# Substitutions in an antibody Fv against HPr

The target is the bacterial phosphocarrier protein HPr.

Target sequence: MEIKISVSQKLKILIYPGLHARPGSEFVKYCQQFDSDVEIKVGDKTANGKSLLSLFKIEPKQFSIIDLHITGSDEEELMENLINWKTEAYSSKDDFDNENIEEEELQVFETVDDE

Starting Fv, with heavy (HC) and light (LC) chains each numbered sequentially: VH: DVQLQESGPSLVKPSQTLSLTCSVTGDSSSSHSISWIRKFPGNRLEYMGYVKTSDEPYYNPSLKSRISITRDTSKNQYYLDLNSVTTEDTATYYCANFMLKYWGQGTLVTVSA VL: DIVLTQSPATLSVTPGNSVSLSCRASQSVFNNLHWYQQKSHESPRLLIKFAKKAASGIPSRFSGSGSGTDFTLSINSVETEDFGMYFCQQNKEIILTFGGGTKLEIK

Folding the sequences together gives this model.
Amino acid sequence: MEIKISVSQKLKILIYPGLHARPGSEFVKYCQQFDSDVEIKVGDKTANGKSLLSLFKIEPKQFSIIDLHITGSDEEELMENLINWKTEAYSSKDDFDNENIEEEELQVFETVDDE
Amino acid sequence: DVQLQESGPSLVKPSQTLSLTCSVTGDSSSSHSISWIRKFPGNRLEYMGYVKTSDEPYYNPSLKSRISITRDTSKNQYYLDLNSVTTEDTATYYCANFMLKYWGQGTLVTVSA
Amino acid sequence: DIVLTQSPATLSVTPGNSVSLSCRASQSVFNNLHWYQQKSHESPRLLIKFAKKAASGIPSRFSGSGSGTDFTLSINSVETEDFGMYFCQQNKEIILTFGGGTKLEIK
């Protein structure tokens, strides 16, 4: 008997406004390129990382801690790609509100040590 | 550890179909997403496409009318078919995992009359 | 398609000297740029991931830098085992593309 082992990581969302709006849709599109299943937990809420509707129901905001669980043949590759993932976004609400500041290439996630 | 090995003919005539097999061994408890890549004379690399474990393929548009990538889950084997080959298809063909971390040893296929 | 342009095409170096190899992308790939080494009669070997992160087992003399469109692979104190082809590769988009390669050869 073989036990299927997934990979898990706690991540802190660094970008404003978080994983919704355009950054949320880009996250879903990125995950959909991989074979593995993606599960996102925020407290008691769970979302399918490959479903835009599912993700938007929990709307993980900037600085939220999410539990990311990935299971599949490319699970380690997807986890590594997400940990290193950059997208065009704002670093804060103040930057978003300032019409003279444009989106930048920003690191989306920061790994959080297990407790 | 996952091992990949290409097999098939080393010589194919123009207008025929080039057919290759990638056998996956080692950690064979699960299906894999497998990519095909080729290296032309002169060292140019071309990504050809891949197939997901759902059997959904993704092909390089430059090859879309001629390429088929499929698999047999019971044998843990992945197949590349390239139709209507010409001498321009002479290359070393590799299979690799989706993100190209693990590669097969490669097999040279020559297209010649 | 995202085009990756590598320069120079050939780089001749005496062992012990340091070299830098360039890769330029036709549009931003953010940090989704990876470097491979391929020696004669071998399969490509992953050297650097995400522009800057050494792959497992890669000697410390290999390092990567850059982001967006301009990337560099550096080899400090080239060793005789380092001669061969070097390719950059992007995975920002599913149809993965490679640079044309740089041949590193003994001077």
């Amino acid at each position: 008997m073989e036990i299927k082992i997934s990979v898990s990581q706690k991540l802190k969302i660094l970008i404003y406004p978080g994983l919704h709006a355009r950054p949320g849709s880009e996250f879903v599109k990125y995950c959909q390129q991989f074979d593995s299943d993606v599960e996102i937990k925020v407290g008691d809420k769970t979302a399918n990382g490959k479903s835009l509707l599912s993700l938007f129901k929990i709307e993980p905001k900037q600085f939220s801690i999410i539990d990311l669980h990935i299971t599949g043949s490319d699970e380690e590759e997807l986890m590594e790609n997400l940990i290193n993932w950059k997208t065009e976004a704002y670093s804060s609400k103040d930057d978003f509100d300032n019409e003279n500041i444009e989106e930048e290439e920003l690191q989306v996630f920061e790994t959080v040590d297990d407790e | 550890d996952v091992q990949l090995q290409e097999s098939g003919p080393s010589l194919v005539k123009p207008s025929q179909t080039l057919s290759l097999t990638c056998s996956v061994t080692g950690d064979s408890s699960s299906s894999h997403s497998i990519s095909w890549i080729r290296k032309f004379p002169g060292n140019r690399l071309e990504y050809m496409g891949y197939v997901k474990t759902s059997d959904e393929p993704y092909y390089n548009p430059s090859l879309k009318s001629r390429i088929s990538i499929t698999r047999d889950t019971s044998k843990n084997q992945y197949y590349l078919d390239l139709n209507s080959v010409t001498t321009e298809d002479t290359a070393t063909y590799y299979c690799a995992n989706f993100m190209l971390k693990y590669w097969g040893q490669g097999t040279l296929v020559t297209v010649s009359a | 398609d995202i085009v990756l342009t590598q320069s120079p095409a050939t780089l001749s170096v005496t062992p012990g000297n340091s070299v830098s190899l360039s890769c330029r992308a036709s549009q931003s790939v953010f940090n989704n740029l990876h470097w491979y080494q391929q020696k004669s009669h071998e399969s490509p070997r992953l050297l650097i991931k995400f522009a800057k992160k050494a792959a497992s087992g890669i000697p410390s003399r290999f390092s990567g830098s850059g982001s967006g469109t301009d990337f560099t692979l550096s080899i400090n104190s080239v060793e005789t085992e380092d001669f061969g082809m070097y390719f950059c590769q992007q995975n920002k988009e599913i149809i993965l593309t490679f640079g044309g390669g740089t041949k590193l050869e003994i001077k």

All structures and binding outcomes here are computed predictions, and none has been measured.

## 1. LC Ser28 and Phe50

LC Ser28 hydrogen-bonds to target Glu105, and LC Phe50 lies against target Glu80, Asn81 and Asn84. Does changing Ser28 to Tyr and Phe50 to Ser impair binding?

Yes, predicted binding is severely impaired, and the starting design remains the template, the best design so far. No reliable pose emerges. Serine probably cannot cover the helical surface that the ring does, though either substitution could be responsible.

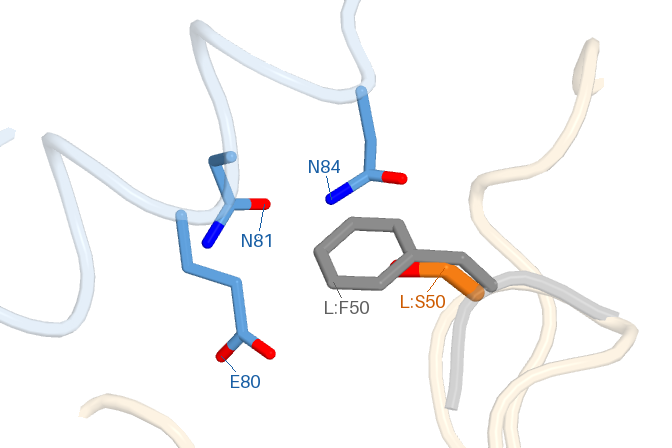
LC Phe50 (gray) to Ser (orange), overlaid on the template's pose, with target Glu80, Asn81 and Asn84 (blue). Each close-up shows one of several predicted models, with close polar atoms joined by dashes; the text follows the consensus of the predictions, so the two can differ.

## 2. LC Phe30 and Ala55

LC Phe30 rests on target Lys86, Thr87, Glu88 and Glu105, while LC Ala55 makes no lasting contact. Does the variant with Phe30 to Arg and Ala55 to Val bind less well than the template?

Yes, it is predicted to bind far less well, and its placement is uncertain. Despite their glutamates, these target strands may prefer a flat ring to a flexible positive charge.

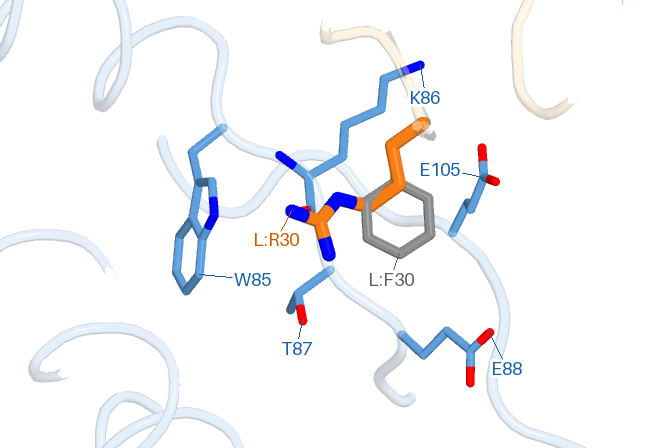
LC Phe30 to Arg, overlaid on the template's pose, with target Lys86, Thr87, Glu88 and Glu105.

## 3. HC Phe98 and LC Asn91

HC Phe98 touches target Gln33 and Phe34, and LC Asn91 hydrogen-bonds to target Asn81. How does changing Phe98 to Tyr and Asn91 to Ser affect affinity?

Predicted affinity decreases. HC Tyr98 still touches target Phe34 and hydrogen-bonds to Gln33, and HC Lys52 now meets target Asp35. The shorter LC Ser91 loses its contact, which may outweigh those gains.

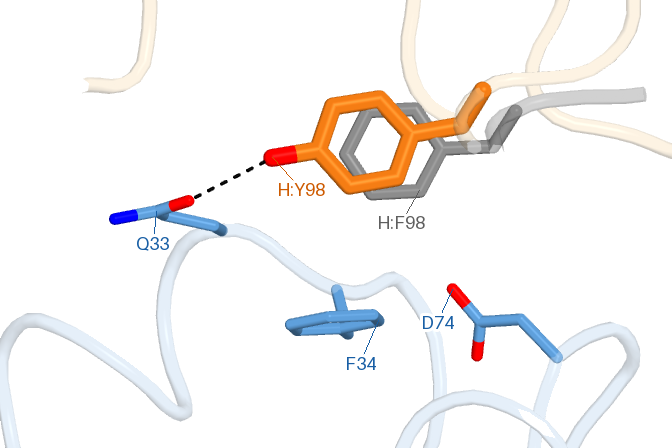
HC Phe98 to Tyr, with target Gln33, Phe34 and Asp74.

## 4. HC Tyr50 and Met99

HC Tyr50 hydrogen-bonds to the backbone of target Gln33, and HC Met99 nestles against target Phe34 and Glu77. Does changing Tyr50 to Asp and Met99 to Lys impair binding?

Yes, modelled binding drops sharply, with no dependable pose. Aspartate is probably too short to replace tyrosine's bond, and charged lysine may fit poorly against a phenyl ring.

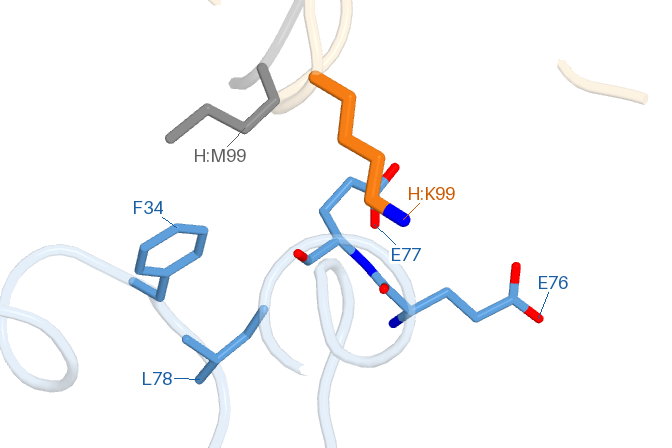
HC Met99 to Lys, overlaid on the template's pose, with target Phe34 and Glu77.

## 5. HC Ser33 and LC Ile94

HC Ser33 grazes target Asp35, and LC Ile94 leans on target Gln33. Does the variant with Ser33 to Asn and Ile94 to Tyr bind less well than the template?

Yes, far less well in the prediction, which settles on no clear arrangement. Both side chains grow, so crowding is a plausible cause.

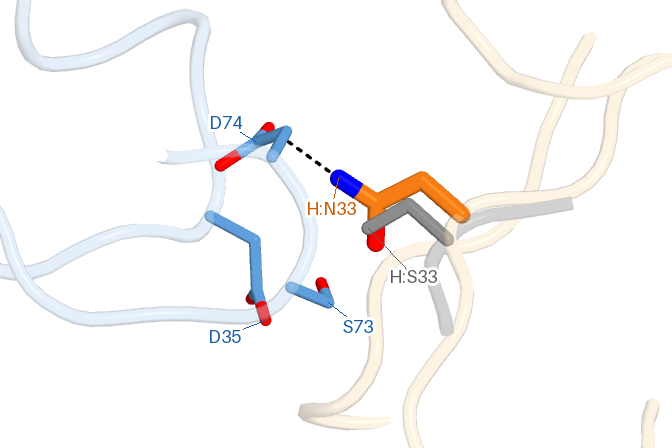
HC Ser33 to Asn, with target Asp35, Ser73 and Asp74.

## 6. LC Asn31 and Lys53

LC Asn31 hydrogen-bonds to the backbone of target Asn84 and touches Lys86. LC Lys53 lies against that same Asn84 and hydrogen-bonds to it. What does changing Asn31 to His and Lys53 to Ser do to affinity?

Computed affinity falls steeply, and the new contacts are unresolved. A bulkier ring and a short serine may both miss the geometry needed to bond with target Asn84.

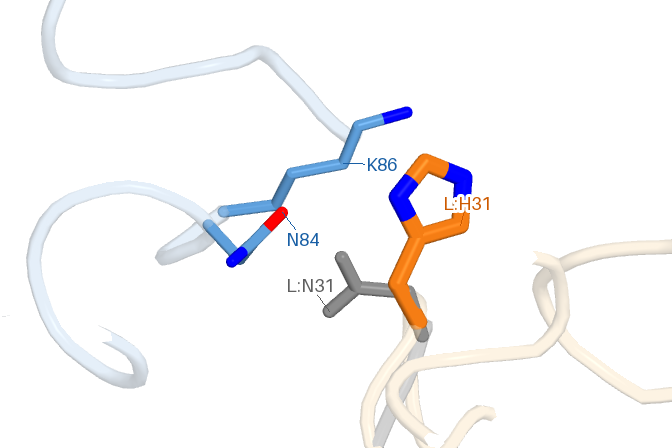
LC Asn31 to His, with target Asn84 and Lys86.

## 7. HC Ser30 and Ser31

HC Ser30 has no stable contact, and HC Ser31 only brushes target Ser73. Does changing Ser30 to Arg and Ser31 to Gly impair binding?

No, predicted binding improves, and this variant becomes the template. HC Arg30 now rests against target Ser73, while HC Gly31 still just brushes it. Arginine's length probably bridges the gap, and glycine may help the loop adjust, but their effects are not separated.

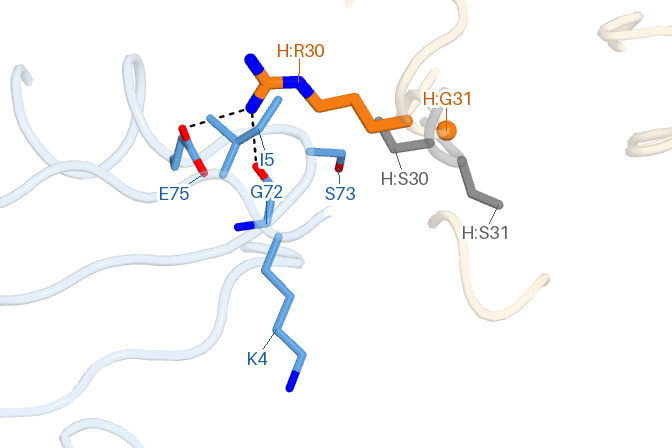
HC Ser30 to Arg and Ser31 to Gly, with target Gly72, Ser73 and Glu75.

## 8. HC Arg30 and Asn97, LC Ile94

HC Arg30 contacts target Ser73, HC Asn97 skims target Glu77, and LC Ile94 meets target Gln33. Does the variant with Arg30 to Lys, Asn97 to Lys and Ile94 to Thr bind less well than the template?

Yes, it is expected to bind much less well and cannot be placed reliably. Lysine may crowd HC position 97, and threonine offers less nonpolar surface than isoleucine.

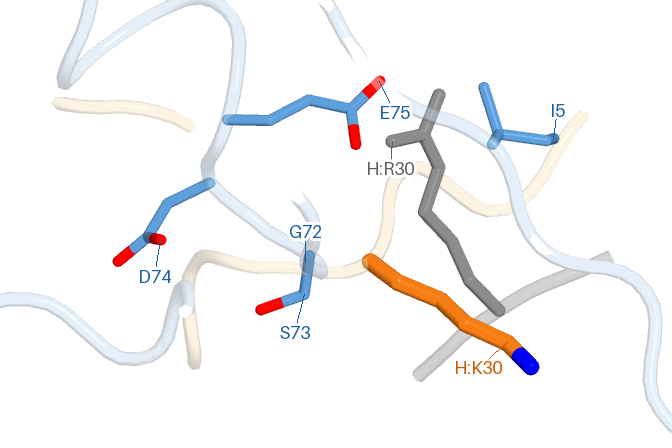
HC Arg30 to Lys, overlaid on the template's pose, with target Gly72, Ser73 and Glu75.

## 9. HC Thr53 and Ser54

HC Thr53 sits against target Asp35, hydrogen-bonding through both backbone and side chain, while HC Ser54 grazes it. How does changing Thr53 to Pro and Ser54 to Pro affect affinity?

Predicted affinity decreases greatly, leaving no trustworthy pose. Proline has neither a backbone NH nor a hydroxyl to offer the carboxylate, and two in succession may distort the loop.

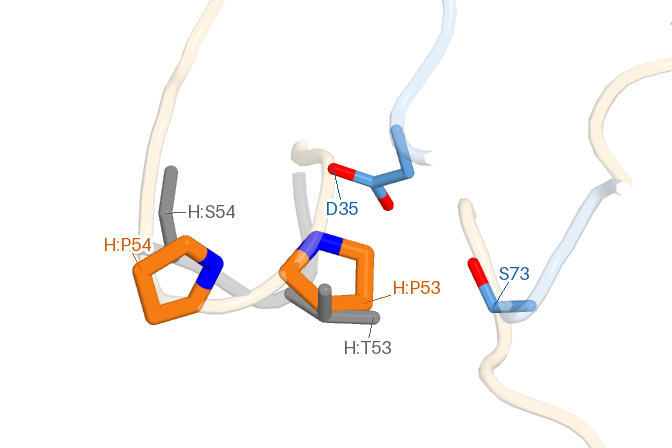
HC Thr53 to Pro and Ser54 to Pro, overlaid on the template's pose, with target Asp35 and Ser73.

## 10. HC Thr53 and Phe98

In the template, HC Thr53 touches and hydrogen-bonds to target Asp35, and HC Phe98 rests on target Phe34. Does changing Thr53 to Ser and Phe98 to His impair binding?

No, modelled binding improves, and both substitutions enter the template. HC Ser53 keeps the hydrogen bonds with less packing, suggesting that threonine's methyl is dispensable. HC His98 touches target Gln33 as well as Phe34, so a smaller, polar ring may suit this partly polar spot. The gain comes despite HC Lys52 approaching the like charge of target Lys50.

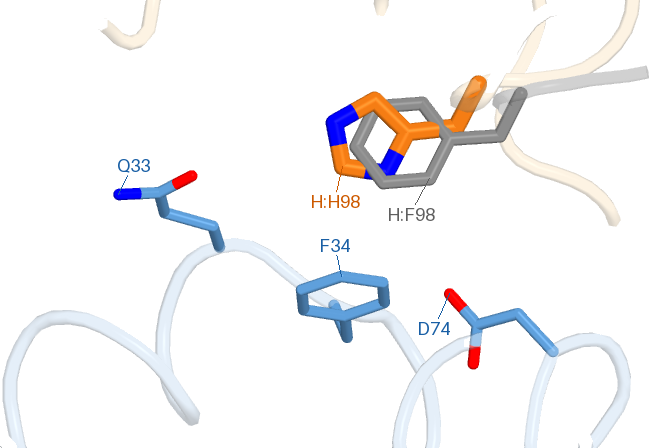
HC Phe98 to His, with target Gln33, Phe34 and Asp74.

## 11. HC Arg30 and Ser53

HC Arg30 now hydrogen-bonds to the backbone of target Gly72 and touches Ser73, while HC Ser53 bonds to target Asp35. Does the variant with Arg30 to Tyr and Ser53 to Trp bind less well than the template?

Yes, computed binding is far weaker, with no well-defined pose. Tryptophan probably overfills a site suited to a small hydroxyl, and tyrosine may not reproduce arginine's bond.

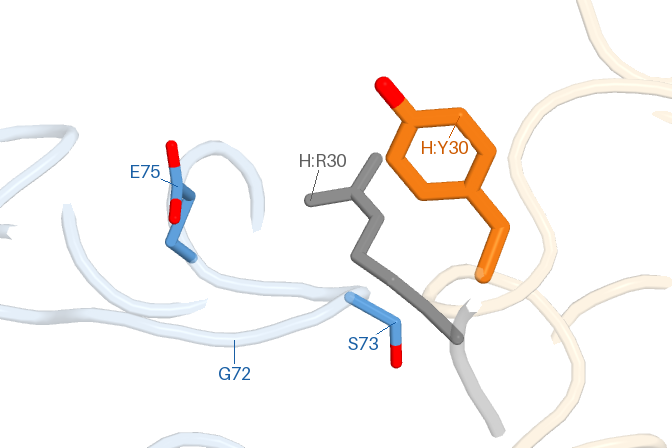
HC Arg30 to Tyr, overlaid on the template's pose, with target Gly72, Ser73 and Glu75.

## 12. HC Gly31 and His98, LC Phe30

HC Gly31 hydrogen-bonds through its backbone to target Ser73, HC His98 touches target Gln33 and Phe34, and LC Phe30 covers target Lys86, Thr87, Glu88 and Glu105. What does changing Gly31 to Ala, His98 to Phe and Phe30 to Tyr do to affinity?

Predicted affinity decreases, and the Fv adopts a different pose. HC Ala31 loses contact, HC Phe98 meets target Gln32 and Gln33, and LC Tyr30 moves to target Leu53. Alanine may disturb a loop shape that glycine allows, but the rearrangement obscures each substitution's part.

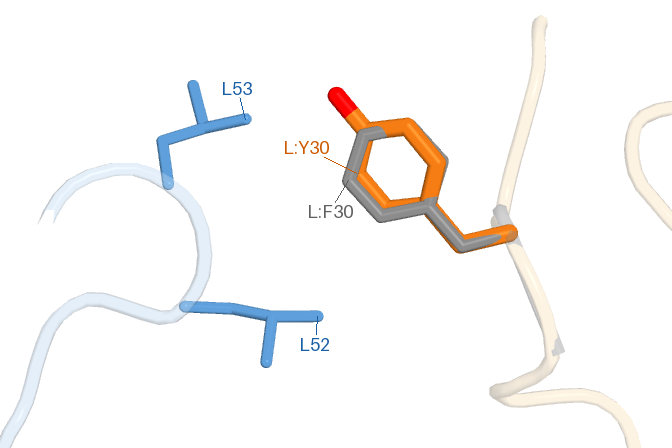
LC Phe30 to Tyr, with the template overlaid on the new pose beside target Leu52 and Leu53.

## 13. HC Arg30, Lys52 and Met99

HC Arg30 engages target Gly72 and Ser73, and HC Met99 touches target Phe34 and Glu77. HC Lys52 hydrogen-bonds to the target backbone at Gln32 and Phe34 and lies along Gln33. Does changing Arg30 to Asn, Lys52 to Ala and Met99 to Ser impair binding?

Yes, predicted binding suffers heavily, and no convincing complex emerges. Shortening all three side chains probably costs more than is gained by easing repulsion from target Lys50.

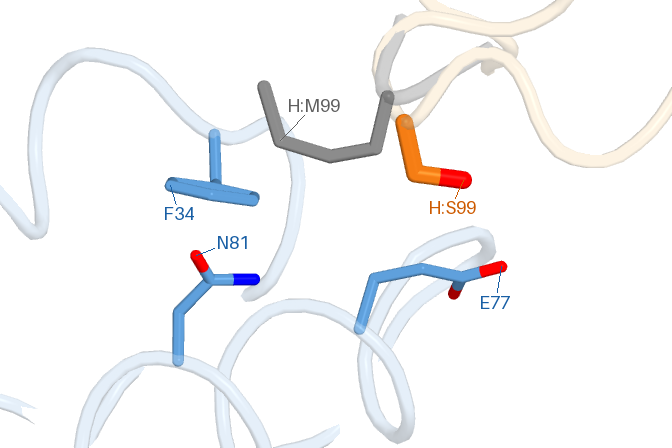
HC Met99 to Ser, overlaid on the template's pose, with target Phe34, Glu77 and Asn81.

## 14. LC Ser28 and Phe50

LC Ser28 bonds to target Glu105, and LC Phe50 covers target Glu80, Asn81 and Asn84. Does the variant with Ser28 to Arg and Phe50 to Thr bind less well than the template?

Yes, it is predicted to bind far less well, with its position unresolved. As in variant 1, either losing the ring or enlarging the serine could explain this.

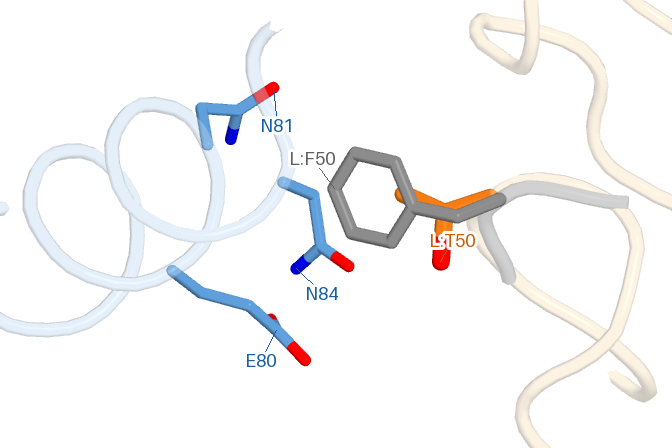
LC Phe50 to Thr, overlaid on the template's pose, with target Glu80, Asn81 and Asn84.

## 15. LC Phe30 and Ile94

LC Phe30 spans target Lys86, Thr87, Glu88 and Glu105, and LC Ile94 touches target Gln33. How does changing Phe30 to Asn and Ile94 to Leu affect affinity?

Modelled affinity drops greatly, and the pose is uncertain. Asparagine probably covers too little of the strands, although leucine's different branching could also matter.

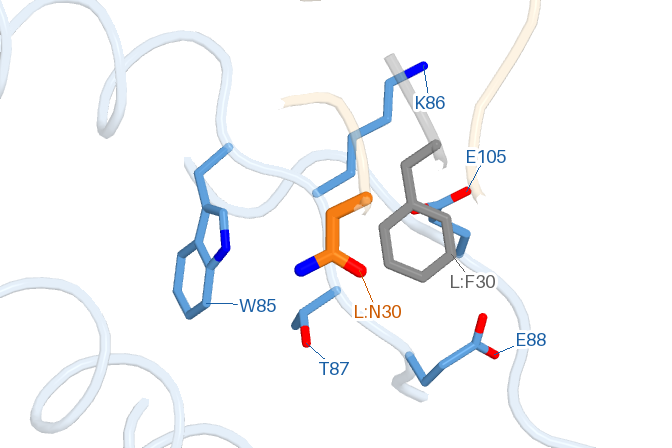
LC Phe30 to Asn, with target Lys86, Thr87, Glu88 and Glu105.

## 16. HC Ser53, LC Lys53 and Asn91

HC Ser53, LC Lys53 and LC Asn91 hydrogen-bond to target Asp35, Asn84 and Asn81, respectively. Does changing Ser53 to Gly, Lys53 to Ala and Asn91 to Leu impair binding?

Yes, computed binding is greatly impaired. HC Gly53 keeps only the backbone bond, LC Ala53 loses contact, and LC Leu91 merely grazes target Asn81. None of the new side chains can hydrogen-bond, which likely explains the loss.

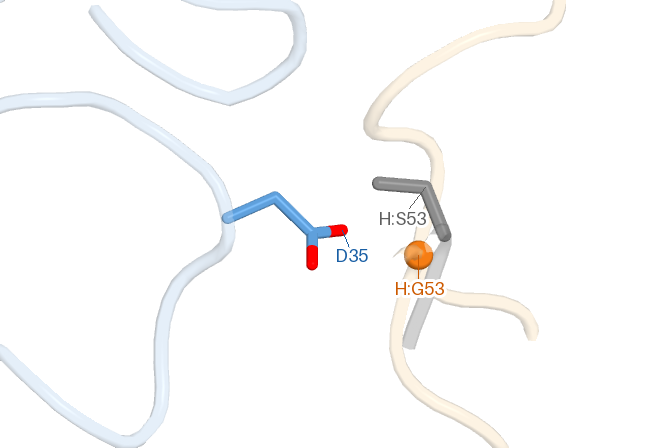
HC Ser53 to Gly, with target Asp35.

## 17. HC Pro57 and Lys101, LC Phe30

HC Pro57 makes no lasting contact, HC Lys101 skims target Glu77, and LC Phe30 covers target Lys86, Thr87, Glu88 and Glu105. Does the variant with Pro57 to Ala, Lys101 to Arg and Phe30 to Tyr bind less well than the template?

No, it is predicted to bind better and becomes the template. HC Arg101 lies against target Glu77 and forms a salt bridge with Glu80, while HC Asn97 gains a hydrogen bond to target Glu77. LC Tyr30 keeps the ring's contacts, and HC Ala57 remains unengaged. Arginine's broad charged group plausibly suits this acidic helix, though its contribution is not isolated.

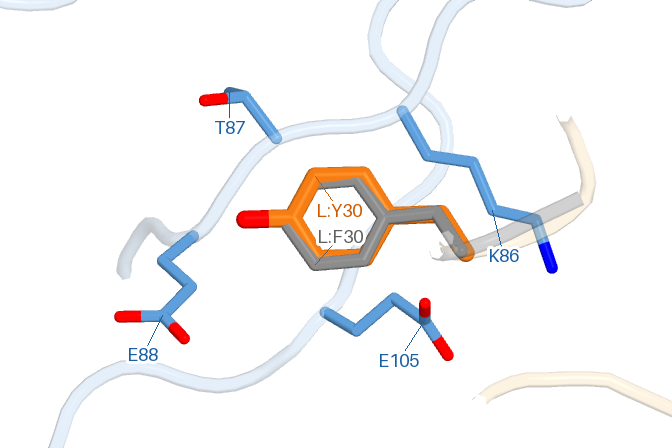
LC Phe30 to Tyr, with target Lys86, Thr87, Glu88 and Glu105.

## 18. HC His32 and Lys52

HC His32 brushes target Asp35 and Ser73. HC Lys52 bonds to the backbone of target Gln32 and touches Gln33, near target Lys50. What does changing His32 to Leu and Lys52 to Val do to affinity?

Predicted affinity falls sharply, without a reliable pose. Valine cannot replace lysine's hydrogen bond, which may matter more than the nearby like charge. Leucine could also unsettle its own loop.

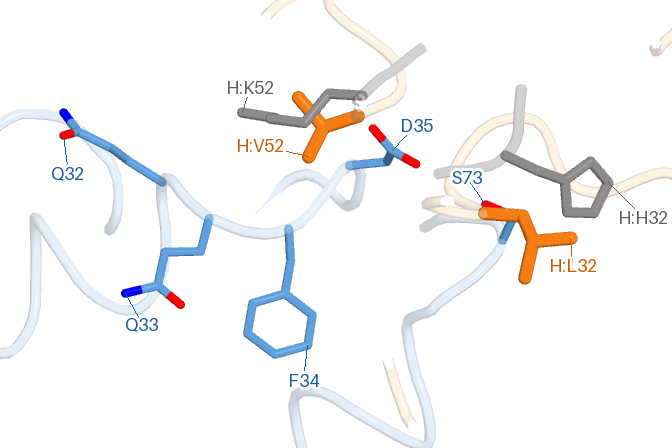
HC Lys52 to Val and His32 to Leu, overlaid on the template's pose, with target Gln32, Gln33, Asp35 and Ser73.

## What the target wants from a binder

Variant 17 is the best overall, with far better predicted binding than the start. It carries HC Arg30, Gly31, Ser53, Ala57, His98 and Arg101, plus LC Tyr30.

Final sequence: VH: DVQLQESGPSLVKPSQTLSLTCSVTGDSSRGHSISWIRKFPGNRLEYMGYVKSSDEAYYNPSLKSRISITRDTSKNQYYLDLNSVTTEDTATYYCANHMLRYWGQGTLVTVSA VL: DIVLTQSPATLSVTPGNSVSLSCRASQSVYNNLHWYQQKSHESPRLLIKFAKKAASGIPSRFSGSGSGTDFTLSINSVETEDFGMYFCQQNKEIILTFGGGTKLEIK

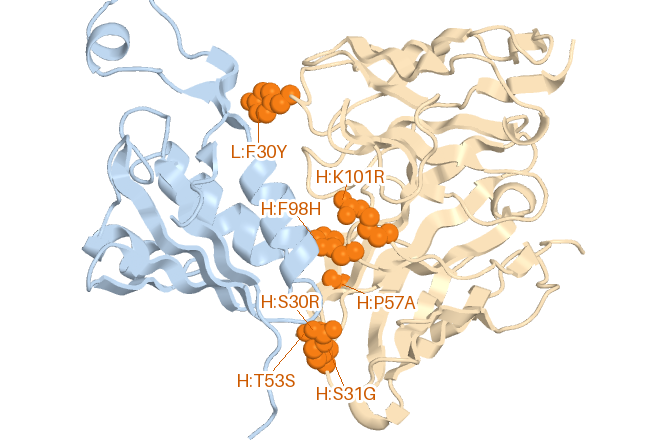
The final complex, with the target pale blue, the binder pale orange and side chains that differ from the start as orange spheres.

Every variant combines substitutions, so preferences at single positions are inferences. Along target residues Gln32 through Asp35, the predictions favor a small hydroxyl side chain at HC 53, small HC Ser33, long hydrogen-bond donors in HC Tyr50 and Lys52, and packing from HC His98, HC Met99 and LC Ile94. Beside target Gly72 and Ser73, they favor long HC Arg30 paired with flexible Gly31.

On the target helix spanning Glu77 through Asn84, they favor positive charges at HC 101 and LC 49, an aromatic ring at LC 50, and hydrogen bonds from HC Asn97 and LC Asn31, Lys53 and Asn91. On the target strands around Lys86 and Glu105, they favor Phe or Tyr at LC 30, with small LC Ser28 alongside.

The predictions disfavor variants that remove the rings at LC 30 or 50, put proline or bulk at HC 53, shorten HC Lys52, make HC 99 polar, or strip away side-chain hydrogen bonds to target Asp35, Asn81 and Asn84.